A protein surface that mixes exposed hydrocarbon, backbone polar groups and carboxylates sets a partner several chemical tasks at once, and each side chain can serve only some of them. The site considered here is such a surface, formed by short helices and loops of the halobacterial output domain-containing protein from Halobacterium. The partner is a helical minibinder of 65 residues. All structures and binding verdicts below come from computation, not from experiment.

Target: MSDAPPSVRISDKVSANAGCDVVELPPLYDAIDPEQLDSLVETMTDGAVSFRYTGHDITVTSDGTVTLSDQPQQPDSPEVRNSDGAQ

Starting binder: MSKLEWQVKVQNGAARVAEEEGPDAARDFLDSVPPPDDADDETLEKGARIVEAVIEPYLEKKAAS

Backbone model:
Amino acid sequence: MSDAPPSVRISDKVSANAGCDVVELPPLYDAIDPEQLDSLVETMTDGAVSFRYTGHDITVTSDGTVTLSDQPQQPDSPEVRNSDGAQ
Amino acid sequence: MSKLEWQVKVQNGAARVAEEEGPDAARDFLDSVPPPDDADDETLEKGARIVEAVIEPYLEKKAAS
């Protein structure tokens, strides 16, 4: 899969994560223009593109790495003081 | 081109064509993306199912107008 475009990698990763076939997914086109996404990733030198698709936060870094988050992290106020990451 | 890559390109291309040109044109789009050499009948049938699933909302919108 080393030469697949990011748009294809996204659909592959989402379907594998859900345990379903691509047929069962909405087209990525509904969430983001796949041609523009592929072009953007190809031309950017740094950074990442993030968008929501199928209830996941999708992140594509400049090296073409696709990451899925199961759900957006809630913005937490760092108000609690303890060793587990409180502020 | 892998079978998965073909299916994804069909899916996204059909969606674009259905929005820009209508669902009938999206059905014709399938002919413009030749399947890979190792595609079996199941893969081809899934491509057709993908196109039909993609255009379904556009057919509903067309019927409602």

Substitutions always refer to the binder, and target residues are identified as such. Each variant is built on and compared with the template, the best design up to that point. At the outset, the binder's first helix runs along the target's V8, V22, P27 and Y29, while its third helix meets the target's D21 and V23.

The first variant is E19D/P57R. E19 lies against the target's Y29 and hydrogen-bonds to it, while P57, in the third helix, has no lasting contact. The variant is predicted to gain affinity and becomes the template. D19 keeps both interactions, R57 reaches the target's P26, and the binder's K61 pairs with the target's D30. Removing a proline from a helix and adding a cation near an acidic surface are both plausible benefits, though E19D may also contribute.

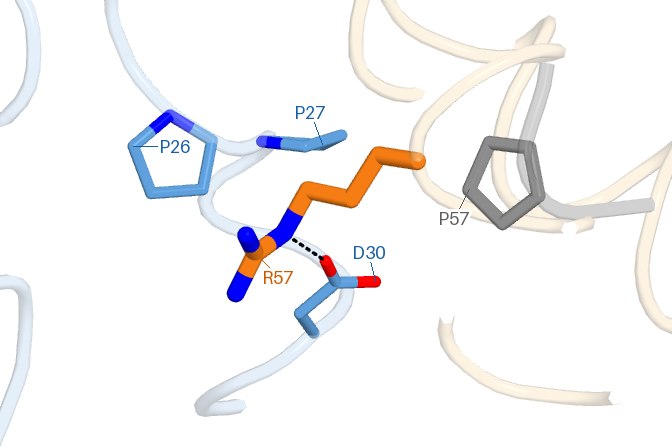
P57R near the target's P26, P27 and D30, with the old side chain in gray, the new one in orange and target residues in blue. Throughout, dashed lines are the polar contacts of just the one model drawn; a bond that most other predictions lack is treated as absent in the text.

E5D/Q11M alters two residues of the first helix. E5 rests against the target's P5 and V8; Q11 covers the target's P27 and hydrogen-bonds to the backbone of its V22 and L25. In the model, this pair appears to disfavor binding. The shorter D5 only grazes its neighbors, and M11 keeps the proline contact without the hydrogen bonds, so either loss could be responsible.

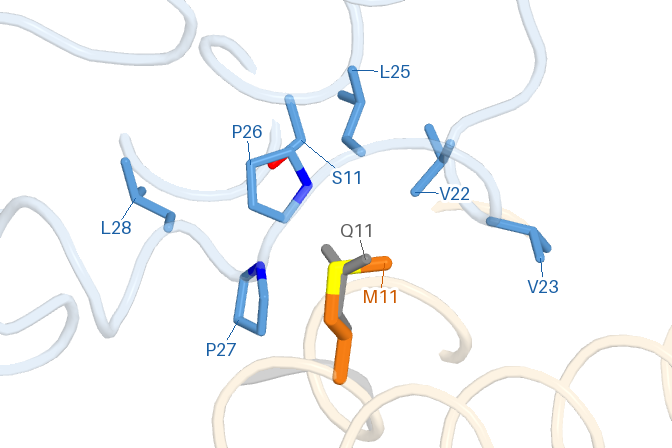
Q11M beside the target's V22, L25 and P27.

In K3R/A53R/E60A, only A53 starts near the target, just brushing its V23. As a result of these substitutions, predicted affinity increases, and all three enter the template. R53 lies over the target's V23, hydrogen-bonds to that residue's backbone and forms a salt bridge with the target's E24, which the binder's R49 now engages too. R3 and A60 make no lasting contact, so R53 is the likeliest contributor: arginine offers a hydrocarbon stem, hydrogen-bond donors and a charge in one side chain.

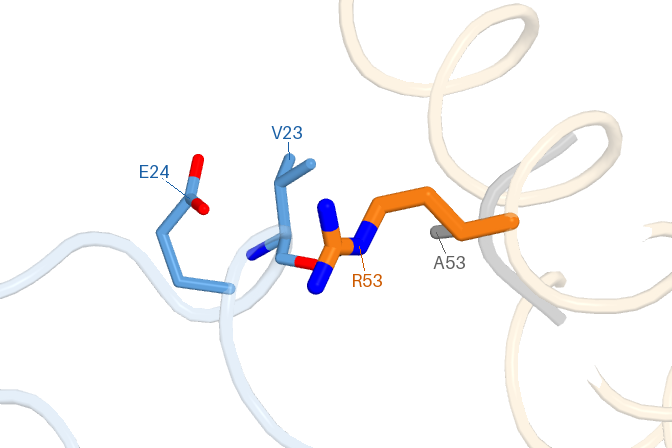
A53R with the target's V23 and E24.

A15S/K46I touches both contact helices. A15 sits against the target's P27 and Y29, and K46 spans its D21 and V23, forming a salt bridge with the aspartate. The change seems to hurt predicted binding. S15 retains only the tyrosine contact and I46 only the valine. A hydroxyl may suit the two rings less well than a plain methyl group, and isoleucine cannot pair with a carboxylate.

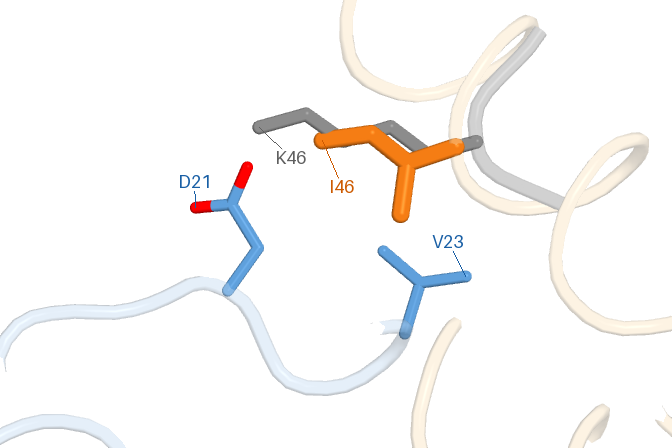
K46I with the target's D21 and V23.

L4I/K61N replaces a leucine touching the target's D12 and V22 and a lysine that now only skims its D30. From what the model says, the pair likely diminishes binding. I4 keeps both neighbors and N61 has none, so the contacts explain little. Weaker attraction to the acidic surface, or isoleucine's lower helix propensity, might be involved.

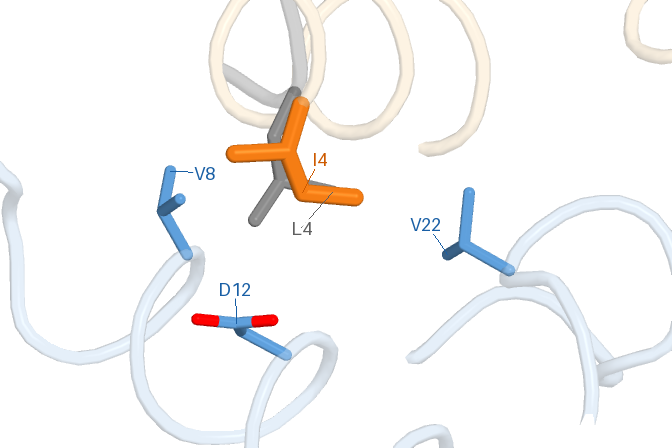
L4I among the target's V8, D12 and V22.

K46G/R49H exchanges two cations that flank the target's V23 and pair with its D21 and E24, respectively. The variant is expected to lose affinity. Both salt bridges disappear, and G46 scarcely reaches the valine, although H49 still lies against it. Lost charge pairing is a likely cause, and glycine may also loosen the helix.

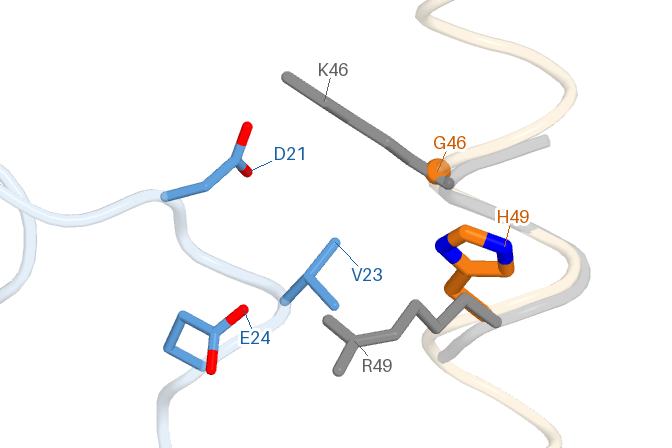
K46G and R49H with the target's D21, V23 and E24.

D31L/D37E involves the second helix and a loop, at positions with no persistent target contact. The pair appears to favor binding in the model and is carried into the template. Neither new residue touches the target, so contacts do not explain the gain. One less negative charge or a steadier helix is a possible indirect cause.

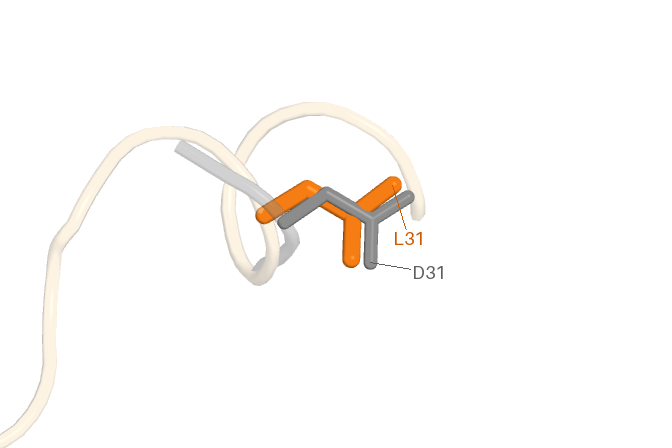
D31L, with no target residue close enough to be drawn.

Q11L/R57Q replaces the glutamine bonded to the target's backbone and an arginine that, in the current template, lies on the target's P27 and pairs with its D30. As a result, computed affinity decreases sharply. L11 keeps only the proline contact, Q57 loses the salt bridge, and the binder's N12 lets go of the target's Y29. Several polar links fail together, which may account for the size of the drop.

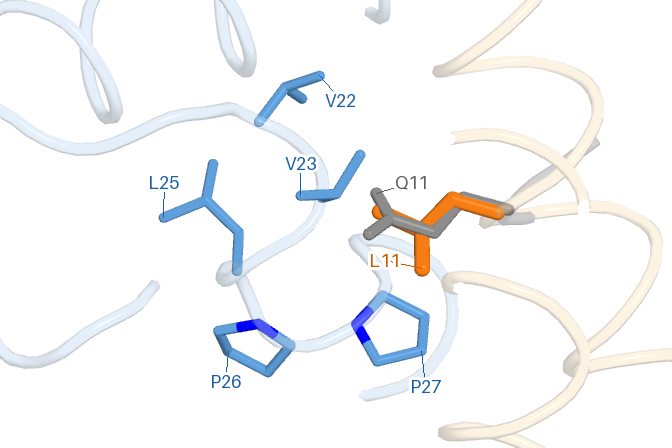
Q11L near the target's V22, L25 and P27.

Q11K/R16V/R49A changes the same glutamine and two arginines: R16 lies against the target's Y29 and pairs with its D33, while R49 bridges to its E24. The change seems to hurt predicted binding badly. K11 preserves the backbone hydrogen bonds, but both salt bridges go, and the binder's N12 again loses the target's Y29. Keeping donors at position 11 is evidently not enough to offset the other changes.

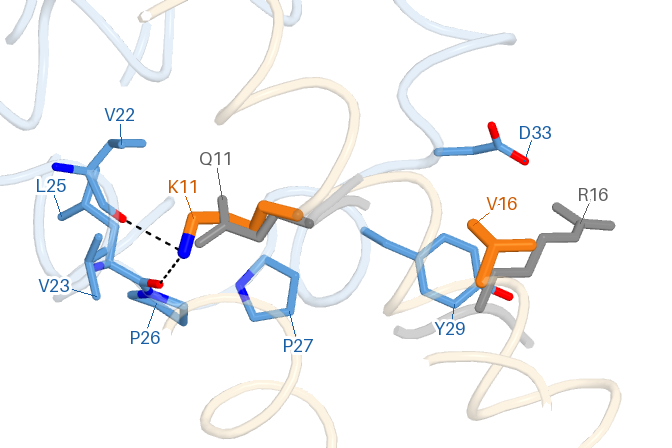
Q11K and R16V with the target's V22, L25, P27, Y29 and D33.

A15S/R49E alters the alanine against the target's P27 and Y29 and the arginine paired with its E24. By the model's account, the pair likely diminishes binding. S15 keeps both ring contacts this time. E49 still touches the target's V23, but its salt bridge is gone, and the binder's R53 loses its own bridge and backbone hydrogen bond. A carboxylate here probably disrupts the charged network around the target's E24.

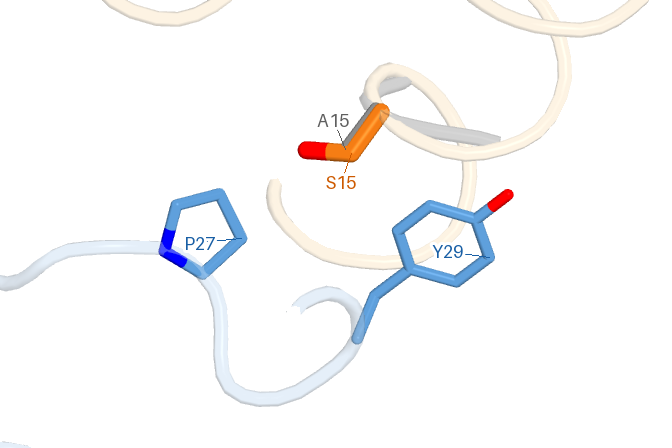
A15S with the target's P27 and Y29.

In S2D/Q11V/I50L, S2 grazes the target's M1, Q11 bonds to its backbone, and I50 rests on its V23. The variant is predicted to lose much affinity. D2 makes no lasting contact, L50 keeps the valine, and V11 touches only the target's P27. The missing hydrogen bonds are the most evident cost, though the binder's R53 also slips off the target's V23.

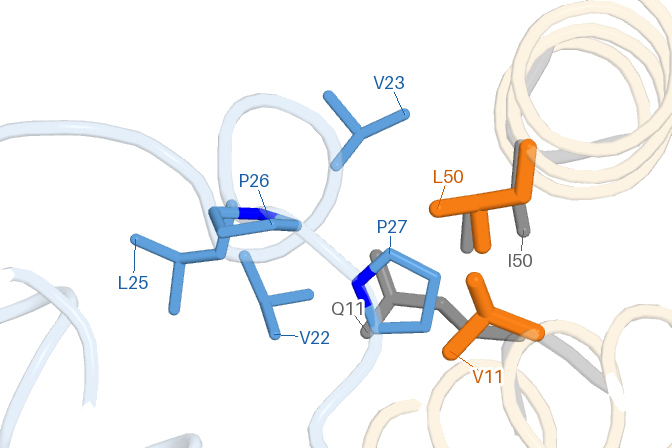
Q11V and I50L near the target's V22, V23, L25 and P27.

L4I/R49N replaces a leucine now nestled among the target's M1, V8, D12 and V22, along with the arginine beside its V23 and E24. This pair appears to disfavor modelled binding strongly. I4 keeps only the target's D12 and V22. N49 is neutral and hardly reaches the valine, and the binder's K46 and R53 also lose interactions with it. The fit seems to loosen along both helices.

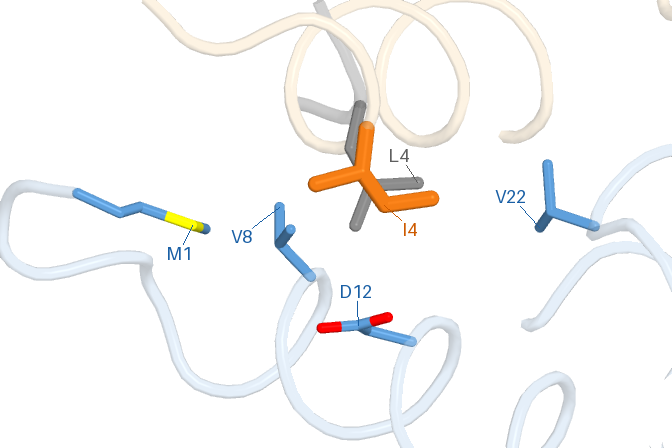
L4I with the target's M1, V8, D12 and V22.

Q7F/Q11V/D19E takes in Q7, at the fringe of the target's V22, the backbone-bonded Q11, and D19, which now sits close to the like-charged D30 of the target. As a result, predicted affinity falls steeply. F7 covers the target's V22 and V23, and E19 escapes the repulsion, but V11 again makes no hydrogen bonds. Added nonpolar contact apparently does not make up for them.

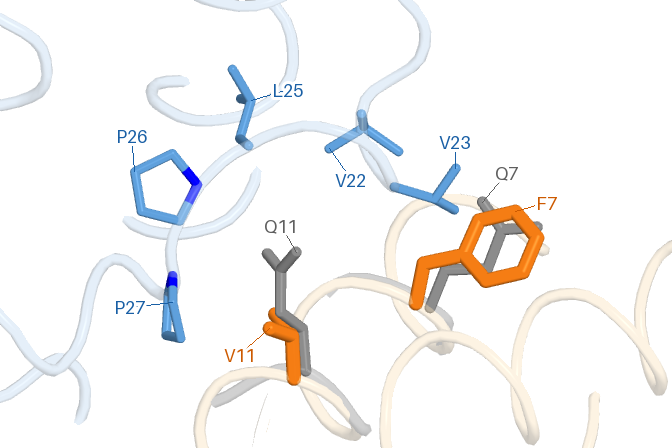
Q11V and Q7F near the target's V22, V23, L25 and P27.

Q7V/I50V puts valine in place of that fringe glutamine and of the isoleucine on the target's V23. The change seems to hurt computed binding. V7 makes only glancing contacts and V50 keeps its partner, while the binder's D19 trades its repulsion for a hydrogen bond to the target's Y29. The contacts offer no clear explanation, though valine is a relatively poor helix former.

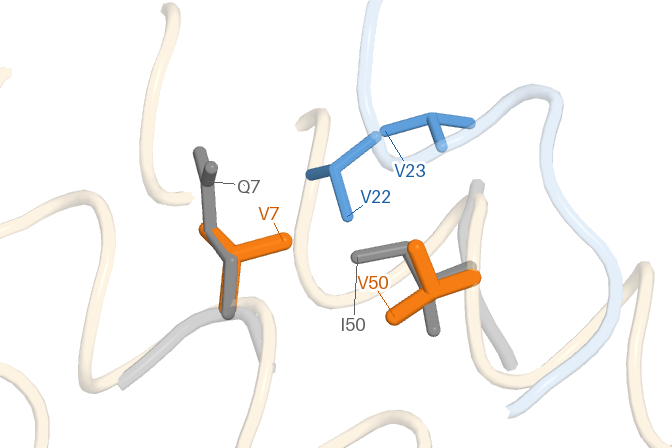
I50V and Q7V with the target's V22 and V23.

Q11R/R16G alters the glutamine at the target's V22 and L25 and the arginine at its Y29 and D33. According to the model, the pair likely diminishes binding severely. No reliable arrangement of the complex emerges, so new contacts cannot be assigned. Crowding by R11, loss of the salt bridge and a glycine within the helix are all possible causes.

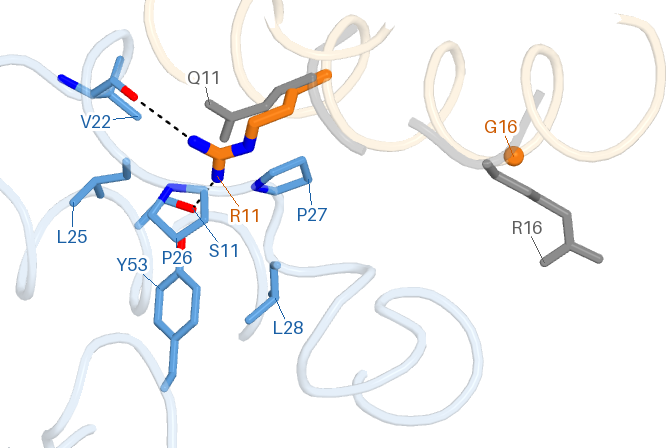
Q11R and R16G with the target's V22, L25, P27 and L28.

A15R/R53I changes the small residue against the target's P27 and Y29 and the arginine holding its V23 and E24. The variant is expected to lose affinity by a wide margin. R15 keeps the rings and pairs with the target's D30, but the binder's R57 loses that same partner. I53 gives up both polar interactions and nearly all contact. The new salt bridge thus seems merely to replace an old one, leaving the losses at position 53 uncompensated.

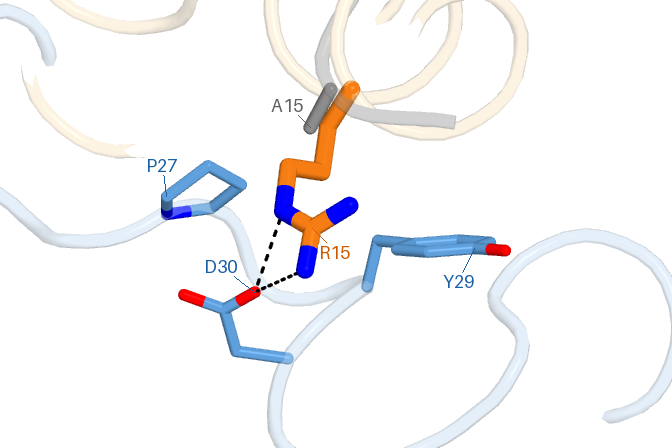
A15R with the target's P27, Y29 and D30.

In N12L/I50M, N12 hydrogen-bonds to the backbone of the target's L28 and Y29 and touches its P34, while I50 lies on its V23. The pair appears to disfavor binding greatly in the model. L12 contacts the target's L28 and P34, and M50 extends to its V22, but the asparagine's hydrogen bonds vanish, along with one from the binder's Q11. Covering backbone polar groups without satisfying them is probably costly.

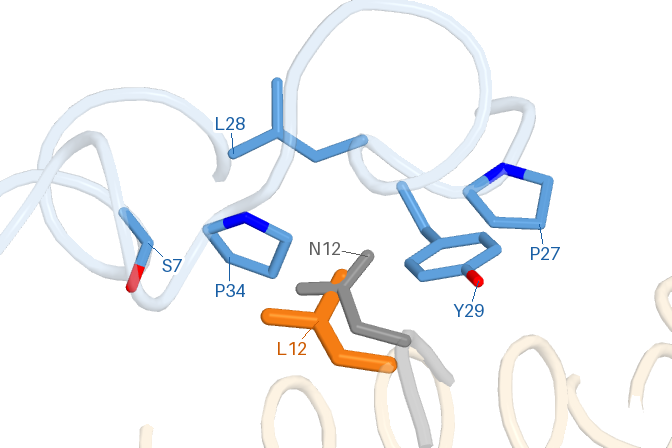
N12L among the target's L28, Y29 and P34.

L4S/R16M replaces the leucine in the patch around the target's V8 and V22 and the arginine paired with its D33. As a result, computed affinity decreases markedly. S4 retains just a faint contact with the target's D12, and M16 still lies against its Y29 but has no charge. The loss probably reflects both poorer burial and the missing salt bridge.

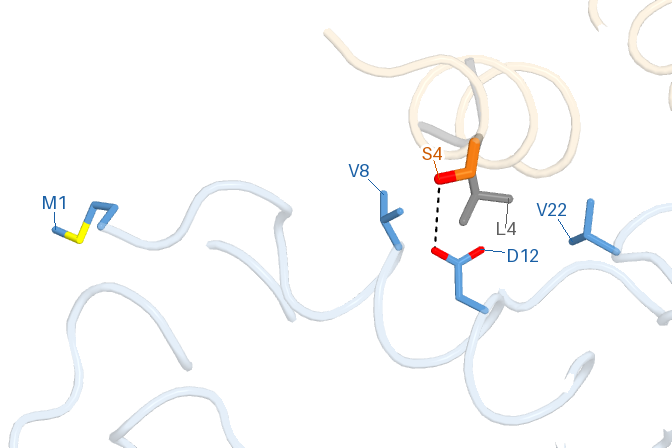
L4S with the target's M1, V8, D12 and V22.

The best design is therefore the template completed by D31L/D37E, which carries K3R/E19D/D31L/D37E/A53R/P57R/E60A. Its interface is modelled with confidence, and it is predicted to bind far better than the starting design.

Final binder: MSRLEWQVKVQNGAARVADEEGPDAARDFLLSVPPPEDADDETLEKGARIVERVIERYLAKKAAS

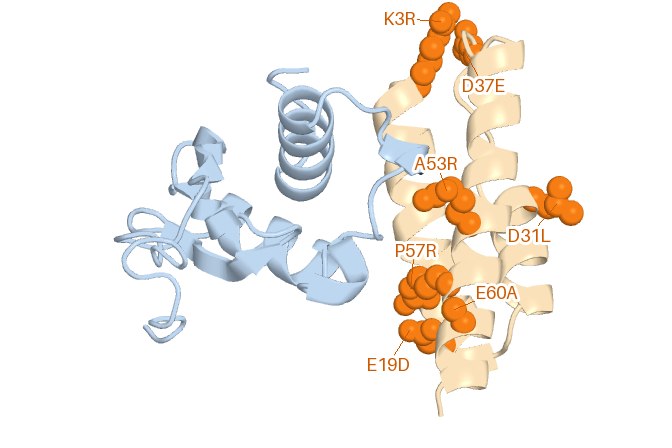
The final complex, with the target in pale blue, the binder in pale orange and side chains that differ from the start as orange spheres.

Because substitutions are always tested in groups, the lessons for single positions remain inferences. On the binder's first helix, the predictions favor the amides Q11 and N12, which hydrogen-bond to the backbone of the target's V22, L25, L28 and Y29. Around them, they favor leucine at position 4 for the patch containing the target's V8 and V22, alanine at 15 against its P27 and Y29, and arginine at 16 for its D33. On the third helix, they favor isoleucine at 50 on the target's V23, surrounded by long cations: K46 for the target's D21, R49 and R53 for its E24, and R57 for its D30. The binder's D19 remains close to that last carboxylate, although variants that relieve the repulsion alongside other changes all fare worse.

The predictions argue against replacing the two amides with hydrocarbon, removing or reversing the paired positive charges, shrinking L4, and putting glycine into the contact helices. Above all, they favor side chains that cover this target's nonpolar groups while also satisfying the backbone or carboxylate next to them.